Substitutions in an antibody against a Pseudonocardia DUF3558 protein

An arginine on one strand of the target marked this site, where it and a nearby glutamate both hydrogen-bonded to a single antibody tyrosine. The target was a DUF3558 domain-containing protein from Pseudonocardia, and the binder was an antibody Fv. All structures and binding effects here were predicted by computation, not measured in a laboratory.

Target sequence: MLVPAARRTVLGVVSAAAIVGLTSCMSQSPDSAGDPALPARPAAVDVGGRHPCELLDTAQRSDLDLRDGKVDDATIGDLPAPTCGYLGSDETVDVNLQFIPVPVSRLLSDPRAVPIDVAGYRAAETVYPSGSYPSCEVGVDIDDSTSLRAQAMATSSNLQRSGMTDSDLCARARAVVSAALSSLLHH

Starting design: VH: QVQLVQSGAEVKKPGASVKVSCKASGYTSTNYIISWVRQAPGQGIEWMGWINPNRGLTNYAQKVQGRVTMTTDRSTSTAYMDLRSLRSDDTAVYYCARDDLKHKFVPYDPTRLQVWGQGTTVTVSS VL: DVVMTQSPLSLPVTLGQPASISCRSSQSLLYLFVDTFLNWFQQRPGQSPRRLIYKASKRSSGVPDRFSGSGSGTDFTLKISRVEAEDVGFYYCMQQLYAPHTFGGGTKVEIK

The two are predicted to dock like this:
């Protein structure tokens, strides 16, 4: 509590910096082809030894249309990727929630990845349209070596017959990873 | 030990249909994918599609889309591949193969296509 | 669909000599810059295919160490350090990153 008040007082100094800030915005380089460094995380994220199955409470699972999670740990490059598998309550989409040993900067190196923000954190959204598991993955920058990731996977190979789109899968992945990030930030 | 046993050879005329069965034995789990491939005489392996028996989720290769249906019967642990409107170039050995669906993570687990059925020869001739 | 191109189509070999088979993917098979989803299969005459190599370089259980896989991204190689009589048959690469999973056209290995 004391620190937030002090930090808002620092924002008050912004009146002179606001003039400079406006000038900086108006003087932005056109055609900034170089990717800026990842934006600073709004707050540090402390996993605290928690497993992904601990991140969504009953109310969050209900709001997200998910059944109870099941531990379903995986590996990526022979490194642990703790995983919680959720069945969708309507049985059209399943979701994996993971800590993966890959930073968002590397996820964004995939030419299929689209940079997005989740609650102010940089994230990578990647679609795998039509296939064995039509899916969308959203990985959020929680530290320099790890991403918090949701994979939303269709349970039917024929998305059009179900009325579902790739955009629906991505919306589902974003919603799940956003809820999980909120829980990590809640301490 | 998991085994996949396929139905016997079939001789068909163009325009007919064929339904190949693939019975799993040696386990009771439904957490796997059955993939279907075929191999024309003197040619390579062509992927046809797969089915997740637990979910009924299927994916078909574009070349056979609209002519193939993959199904399962959980009570007998049997998967089926039904290929319709047969042509002479559908003459092949048809294989089923099991993928362990231990993780729903995509792309999947290194156990893919480790267990294969013995093959079913389908001959389409006029 | 991801196109898998093998070369050579036919590979006559001498017993005890090395053999090498190439496979090229029309798209990168590298996932998350850590795993490469390329498999190699062997099909001996009259038998079902048998997986030799997964994740480009990892040997399946029971596969002799004379078989090795290498490569990442789009270009892959299966090597047999010393060909034996039981190595005769067809060899296929297969990608499993994109649906549909696709196979190379195969390479027939035969004794000269």
């Amino acid at each position: 509590m004391l620190v937030p008040a002090a930090r808002r007082t620092v924002l008050g100094v912004v009146s002179a910096a606001a003039i400079v800030g406006l000038t900086s915005c108006m003087s932005q380089s056109p055609d900034s082809a170089g990717d800026p460094a990842l934006p600073a995380r709004p707050a540090a994220v402390d996993v605290g030894g928690r497993h992904p199955c601990e991140l969504l409470d009953t109310a969050q699972r209900s709001d997200l249309d998910l059944r109870d999670g099941k531990v379903d740990d995986a590996t990526i490059g022979d490194l642990p990727a703790p995983t919680c598998g959720y069945l969708g309550s309507d049985e059209t989409v399943d979701v994996n929630l993971q800590f993966i040993p890959v930073p968002v900067s590397r996820l964004l190196s995939d030419p299929r990845a689209v940079p997005i923000d989740v609650a102010g954190y940089r994230a990578a959204e990647t679609v795998y349209p039509s296939g064995s598991y039509p899916s969308c993955e959203v990985g959020v920058d929680i530290d320099d070596s790890t991403s918090l990731r949701a994979q939303a996977m269709a349970t039917s190979s024929n998305l059009q017959r179900s009325g579902m789109t790739d955009s629906d899968l991505c919306a589902r992945a974003r919603a799940v990873v956003s809820a999980a990030l909120s829980s990590l930030l809640h301490h | 030990q998991v085994q996949l046993v396929q139905s016997g050879a079939e001789v068909k005329k163009p325009g007919a249909s064929v339904k190949v069965s693939c019975k799993a034995s040696g386990y009771t789990s439904t957490n796997y994918i059955i993939s279907w491939v075929r191999q024309a005489p003197g040619q390579g392996i062509e992927w046809m599609g797969w089915i997740n028996p637990n979910r009924g989720l299927t994916n078909y290769a574009q070349k056979v889309q609209g002519r193939v249906t993959m199904t399962t019967d959980r009570s007998t642990s049997t998967a089926y591949m039904d290929l319709r409107s047969l042509r002479s170039d559908d003459t092949a050995v048809y294989y089923c193969a099991r993928d362990d669906l231990k993780h729903k993570f995509v792309p999947y687990d290194p156990t893919r296509l480790q267990v294969w059925g013995q093959g079913t020869t389908v001959t389409v001739s006029s | 669909d991801v196109v898998m191109t093998q070369s050579p189509l036919s590979l006559p070999v001498t017993l005890g000599q090395p053999a090498s088979i190439s496979c090229r993917s029309s798209q990168s098979l590298l996932y998350l810059f850590v795993d490469t989803f390329l498999n190699w299969f062997q099909q001996r005459p009259g038998q079902s295919p048998r997986r030799l190599i997964y994740k480009a370089s990892k040997r399946s259980s029971g596969v002799p160490d004379r078989f090795s896989g290498s490569g990442s991204g789009t270009d892959f190689t299966l090597k047999i350090s010393r060909v034996e009589a039981e190595d005769v048959g067809f060899y296929y690469c297969m990608q499993q990153l994109y649906a549909p999973h696709t196979f190379g056209g195969g390479t027939k290995v035969e004794i000269k």

Numbering ran sequentially along each chain. HC and LC mark the antibody's heavy and light chains, and residues without either label are the target's. In each round, a script made substitutions in the template, meaning the best design so far.

1. The binder was changed by LC L32→F in CDR-L1, where leucine rested on I76, and LC H101→Q in CDR-L3, where histidine grazed S132. What followed for predicted binding was impairment. No reliable pose emerged, so contacts could not explain the loss.

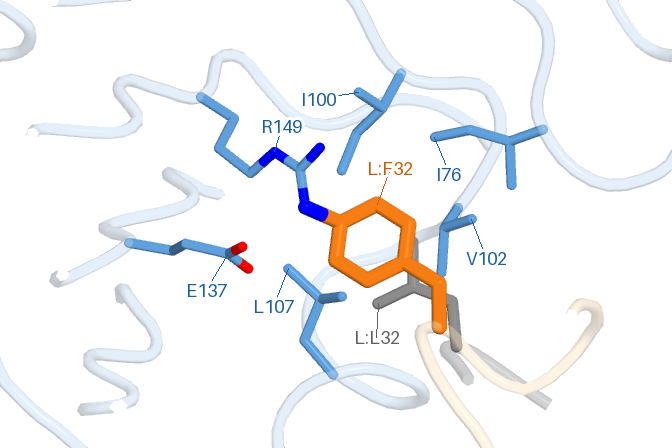
LC L32→F is shown near I76, V102 and R149, with the old side chain gray, the new one orange and target residues blue. Only one of the repeated predictions is pictured each time, with dashes for its possible hydrogen bonds; the description keeps to bonds found in a majority of the models.

2. Next came HC F105→L, at a CDR-H3 ring that brushed N96, and LC Y31→F, at the tyrosine that lay against Y128 and hydrogen-bonded to E137 and R149. This variant was predicted to bind worse than the template. Its placement was uncertain, but removing a hydroxyl from between two charged partners was a plausible cost.

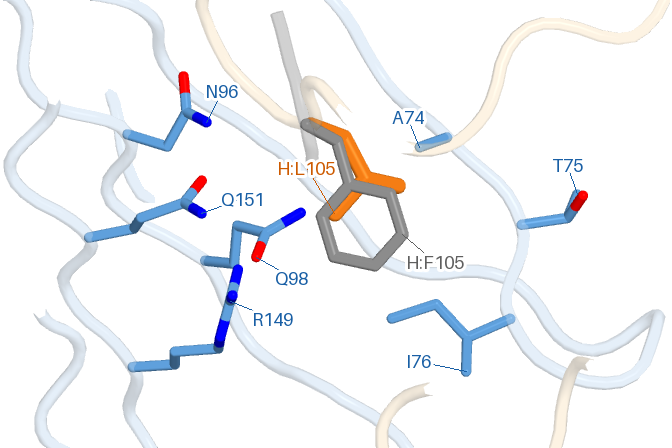
HC F105→L is shown near A74, N96 and Q151.

3. HC K104→T replaced a CDR-H3 lysine that skimmed D72 and L87, and LC K58→Y a CDR-L2 lysine salt-bridged to D78. With both, the modelled association seemed to hold, and the template stayed. In a shifted pose, the threonine hydrogen-bonded to D72, perhaps offsetting the loss of the salt bridge and of HC H103's bond to D72.

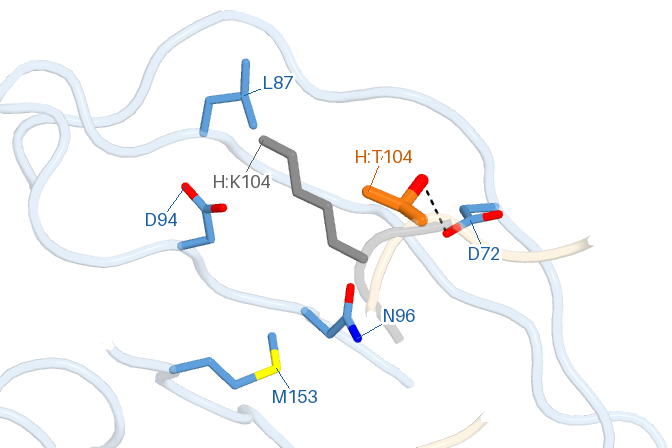
HC K104→T is shown near D72, L87 and D94.

4. LC L32→D put a charge in place of the leucine against I76, while LC D35→V removed an aspartate bonded to the G77 backbone. According to the structural model, the pair decreased binding. No dependable pose resulted, though valine's side chain could not have kept that bond, and a carboxylate probably suited I76 poorly.

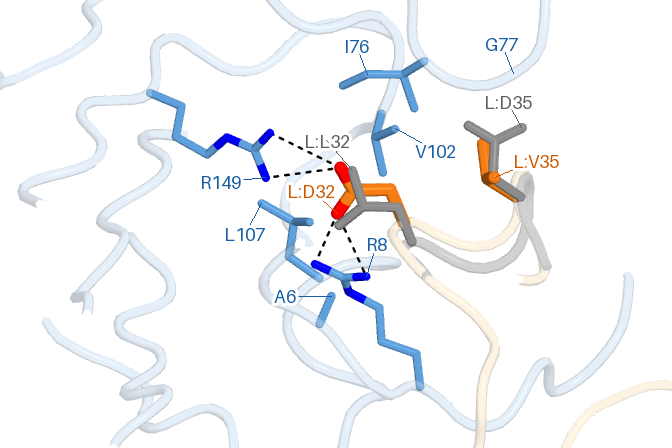
LC L32→D and LC D35→V are shown near I76, G77 and R149.

5. The binder received HC W50→Y in CDR-H2, where tryptophan touched and hydrogen-bonded to S132, and LC L32→Q at the I76 contact. The computed result was weaker binding. The complex could not be placed with confidence, leaving the cause open.

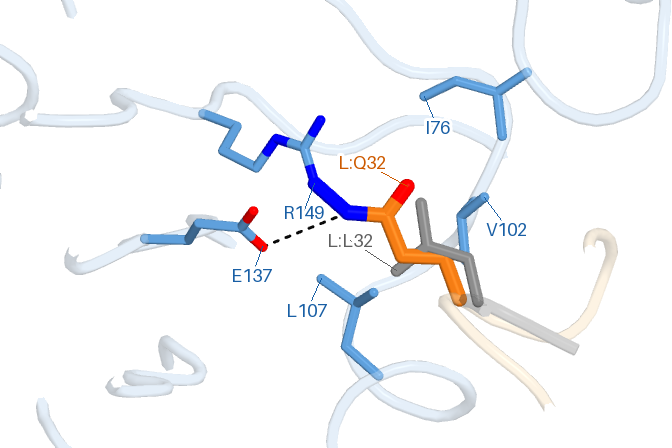
LC L32→Q is shown near I76, L107 and R149.

6. HC W50→N removed the same tryptophan from S132, and LC F33→M replaced a CDR-L1 ring lying on R106, S109 and D110. The variant was a better predicted binder and became the template. The pose shifted, the asparagine made no steady contact, the methionine kept R106 and D110, and HC N59 gained a hydrogen bond to S157. A flexible methionine may have fitted that helix well, but neither substitution was tested alone.

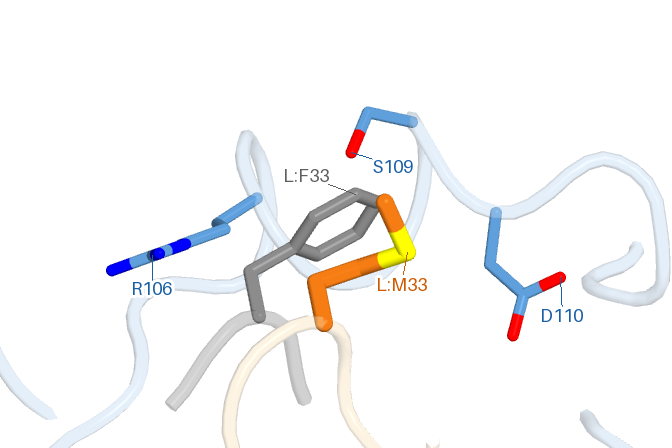
LC F33→M is shown near R106, S109 and D110.

7. LC Y31→W enlarged the tyrosine bonded to E137 and R149, and LC L97→R replaced a CDR-L3 leucine just reaching S130 and G131. With these, the predicted association deteriorated sharply. No trustworthy pose remained. Tryptophan, like phenylalanine, lacked the hydroxyl, which may have mattered again.

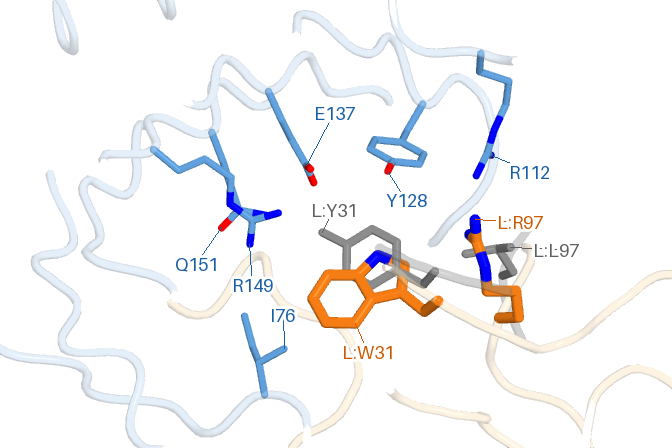
LC Y31→W and LC L97→R are shown with Y128, E137 and R149.

8. HC R55→T removed a CDR-H2 arginine that paired with D94 and leaned on T155, while LC L30→D altered a position without steady contact. In the model, these substitutions decreased binding. The threonine only grazed Y133 and the aspartate found no partner, so the lost salt bridge was a likely contributor.

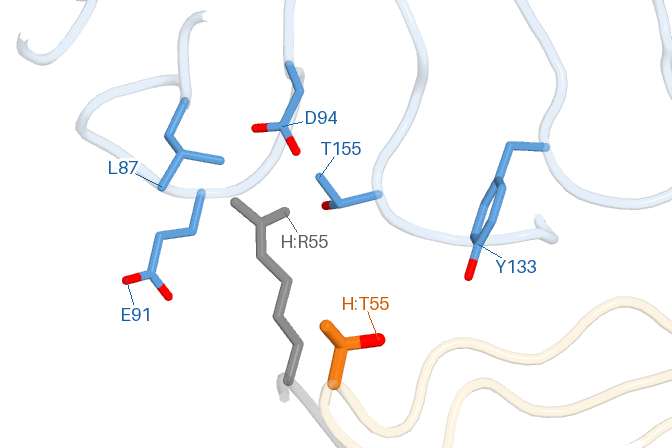
HC R55→T is shown near D94, Y133 and T155.

9. The binder was changed by HC L57→F, at a CDR-H2 leucine against T155, and LC Y98→W, at a CDR-L3 tyrosine hydrogen-bonded to R112. No net effect on binding was predicted, and neither was kept. The phenylalanine lost T155, while the tryptophan traded the hydrogen bond for packing against R112 and Y128. Gains and losses apparently cancelled.

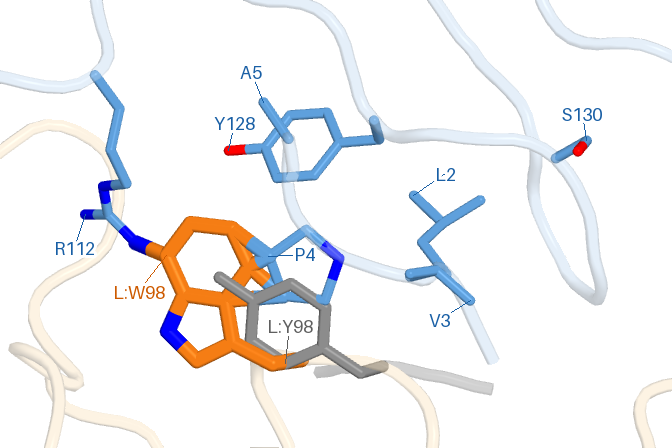
LC Y98→W is shown near R112, Y128 and S130.

10. HC L57→Y revisited the T155 contact, alongside LC A99→K, where alanine lightly met S130 and G131. This variant was computed to bind about as well as the template, which stayed. The tyrosine retained T155, and the lysine lay on Y133 with its backbone bonded to S130. Losses elsewhere, including HC N59's bond to S157, may have balanced those gains.

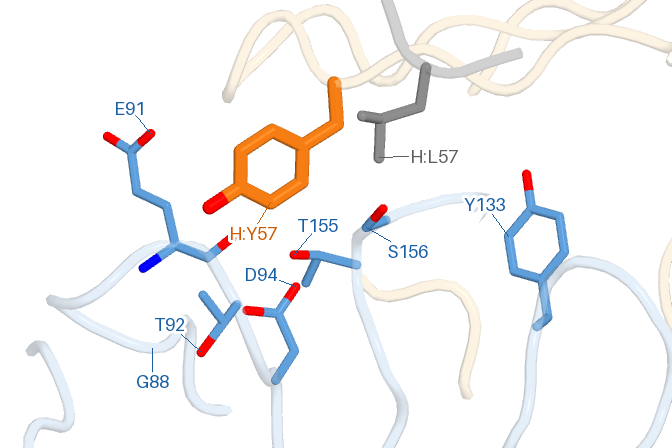
HC L57→Y is shown near D94, Y133 and T155.

11. LC M33→Y replaced the methionine on R106 and D110, and LC K58→H the lysine paired with D78. With them, the modelled association seemed to deteriorate. Yet the tyrosine added packing and a hydrogen bond at S109, and the histidine still hydrogen-bonded to D78. The contacts gave no clear explanation, since losing that salt bridge had been tolerated in round 3.

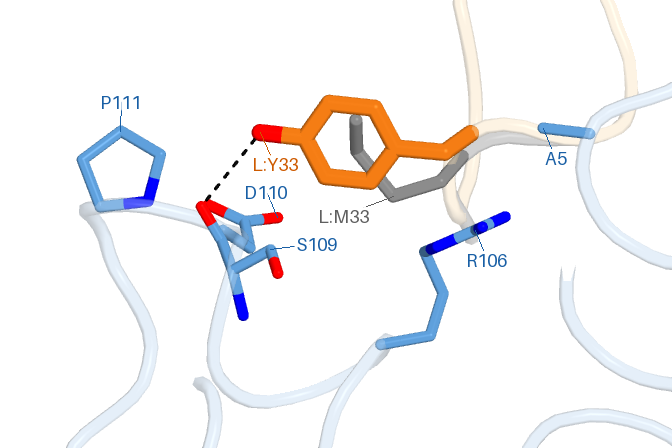
LC M33→Y is shown near R106, S109 and D110.

12. HC N50→W restored the original tryptophan, and HC P107→F placed a ring in CDR-H3; neither outgoing residue had steady target contact. According to the model, the pair increased binding, and it entered the template. In a shifted pose, the tryptophan met Y133 and the phenylalanine covered A74, N96 and Q151. The HC K104 backbone also bonded to D72, and HC F105 reached K70. Replacing a rigid proline may have let the loop settle across the target's strands, though the tryptophan could have shared the credit.

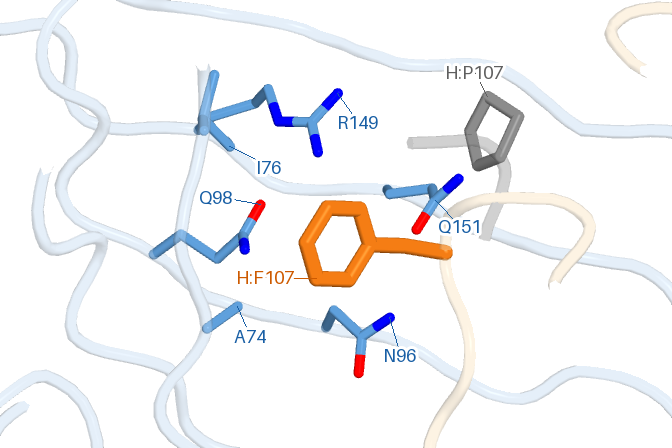
HC P107→F is shown near A74, N96 and Q151, with the old binder laid onto the new pose.

13. The binder took HC R55→N, at the salt bridge to D94, and HC T58→L, at a threonine skimming Y133 and S157. Predicted binding was impaired. The pose moved, the asparagine had no steady partner, and the leucine only brushed S157. New CDR-H3 contacts apparently failed to make up for the missing arginine.

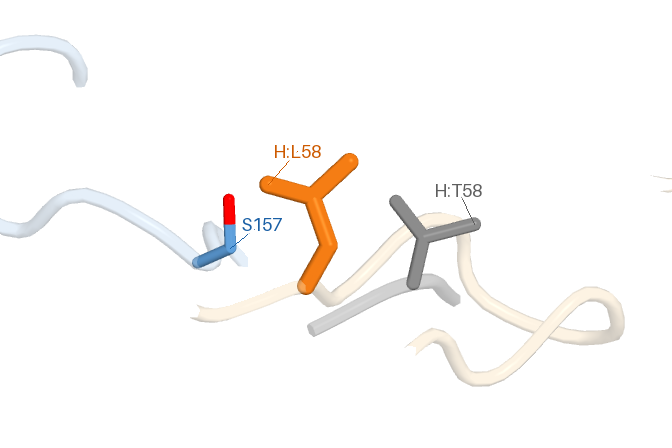
HC T58→L is shown near S157.

14. HC R55→K offered D94 a different positive partner, and HC K102→Y replaced a CDR-H3 lysine that scarcely reached D72. The variant was a far worse predicted binder than the template. The salt bridge survived, but the tyrosine made no steady contact, and the shifted pose cost CDR-H3 contacts with K70, D72 and A74. That disturbance may explain the loss, and either substitution could have caused it.

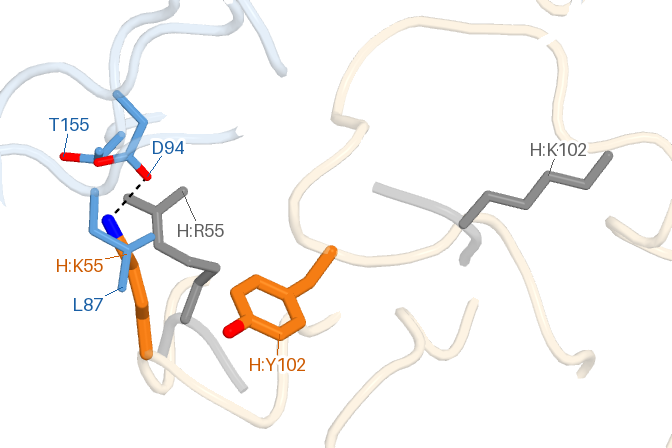
HC R55→K and HC K102→Y are shown with L87, D94 and T155, the old binder laid onto the new pose.

15. HC K104→P altered the residue whose backbone bonded to D72, and HC V106→I enlarged a valine lightly touching N96 and M153. With these, the computed association deteriorated greatly. The pose shifted, the D72 bond vanished, HC F105 left K70 and Y86, and the isoleucine made only glancing contacts. Proline, with no amide hydrogen and a restricted backbone, probably disrupted the loop in a way threonine had not.

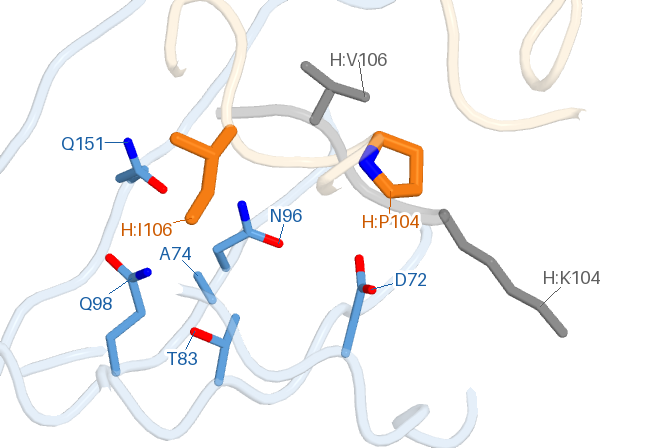
HC K104→P and HC V106→I are shown near D72, N96 and Q151.

16. HC F105→V shrank a residue now nestled among K70, D72, G85, Y86 and L87, while LC V34→L lengthened one grazing I76, G77 and V102. The model showed a large decrease in binding. The leucine settled on I76 and G77, but the new valine had no steady contact in the altered pose, and HC K104 lost its bond to D72. A short, branched side chain presumably could not span the ring's patch.

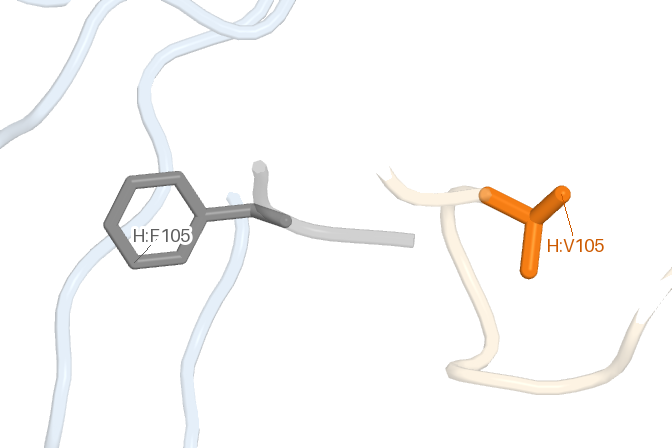
HC F105→V is shown with the old binder laid onto the new pose and no target residue near enough to draw.

17. The binder was changed by HC N59→Q, at a CDR-H2 asparagine against S132, and LC L32→S, at the leucine on I76 and R149. What followed for predicted binding was enhancement, and both were kept. The glutamine bonded to the S132 backbone and lay against Y133 and S157, while the serine hydrogen-bonded to R149 as LC Y31 released it. The pose shifted, bringing HC Y108 onto S132, Y133 and S135. Glutamine's reach may have helped, as may a small, neutral polar residue where phenylalanine, aspartate and glutamine had accompanied losses.

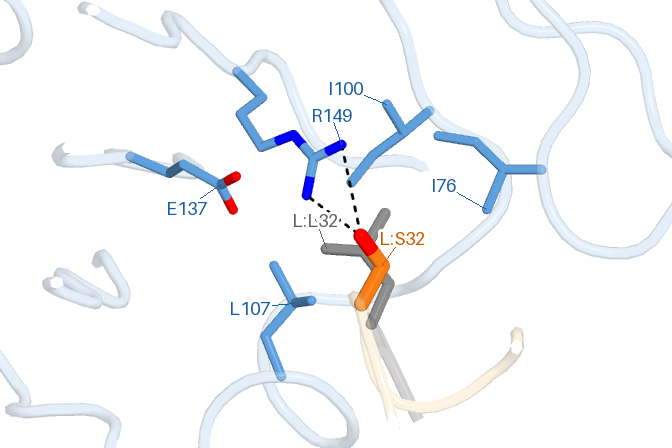
LC L32→S is shown near I76, E137 and R149.

That variant was the best overall, carrying HC N59→Q, HC P107→F, LC L32→S and LC F33→M. It was predicted to bind far better than the start, with a confidently modelled interface.

Final design: VH: QVQLVQSGAEVKKPGASVKVSCKASGYTSTNYIISWVRQAPGQGIEWMGWINPNRGLTQYAQKVQGRVTMTTDRSTSTAYMDLRSLRSDDTAVYYCARDDLKHKFVFYDPTRLQVWGQGTTVTVSS VL: DVVMTQSPLSLPVTLGQPASISCRSSQSLLYSMVDTFLNWFQQRPGQSPRRLIYKASKRSSGVPDRFSGSGSGTDFTLKISRVEAEDVGFYYCMQQLYAPHTFGGGTKVEIK

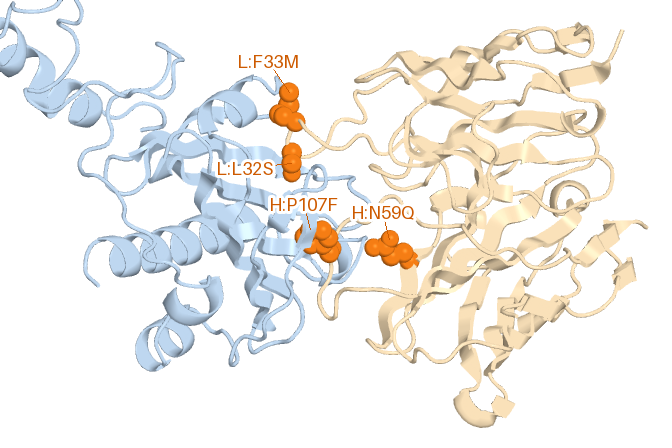
The whole final complex is shown with the target pale blue, the binder pale orange and side chains differing from the start as orange spheres.

What did this target want? Because substitutions came in pairs, the preferences at single positions remained inferences. The predictions favored a CDR-H3 spread across the target's strands, with aromatic rings at HC F105, HC F107 and HC Y108, and backbone hydrogen bonds to D72, D94 and N96. In CDR-H2, they favored HC R55 opposite D94, with HC W50 and the long, polar HC Q59 against S132 and Y133.

On the light chain, they favored the hydroxyl-bearing ring of LC Y31 at E137, a small polar LC S32 beside R149, and a flexible LC M33 along R106 and D110. HC L57, LC Y98 and LC A99 appeared more tolerant. The changes to avoid, by these predictions, were proline in place of HC K104, a smaller side chain at HC F105, the tested replacements of HC R55 and LC Y31, and bulk or negative charge at LC position 32.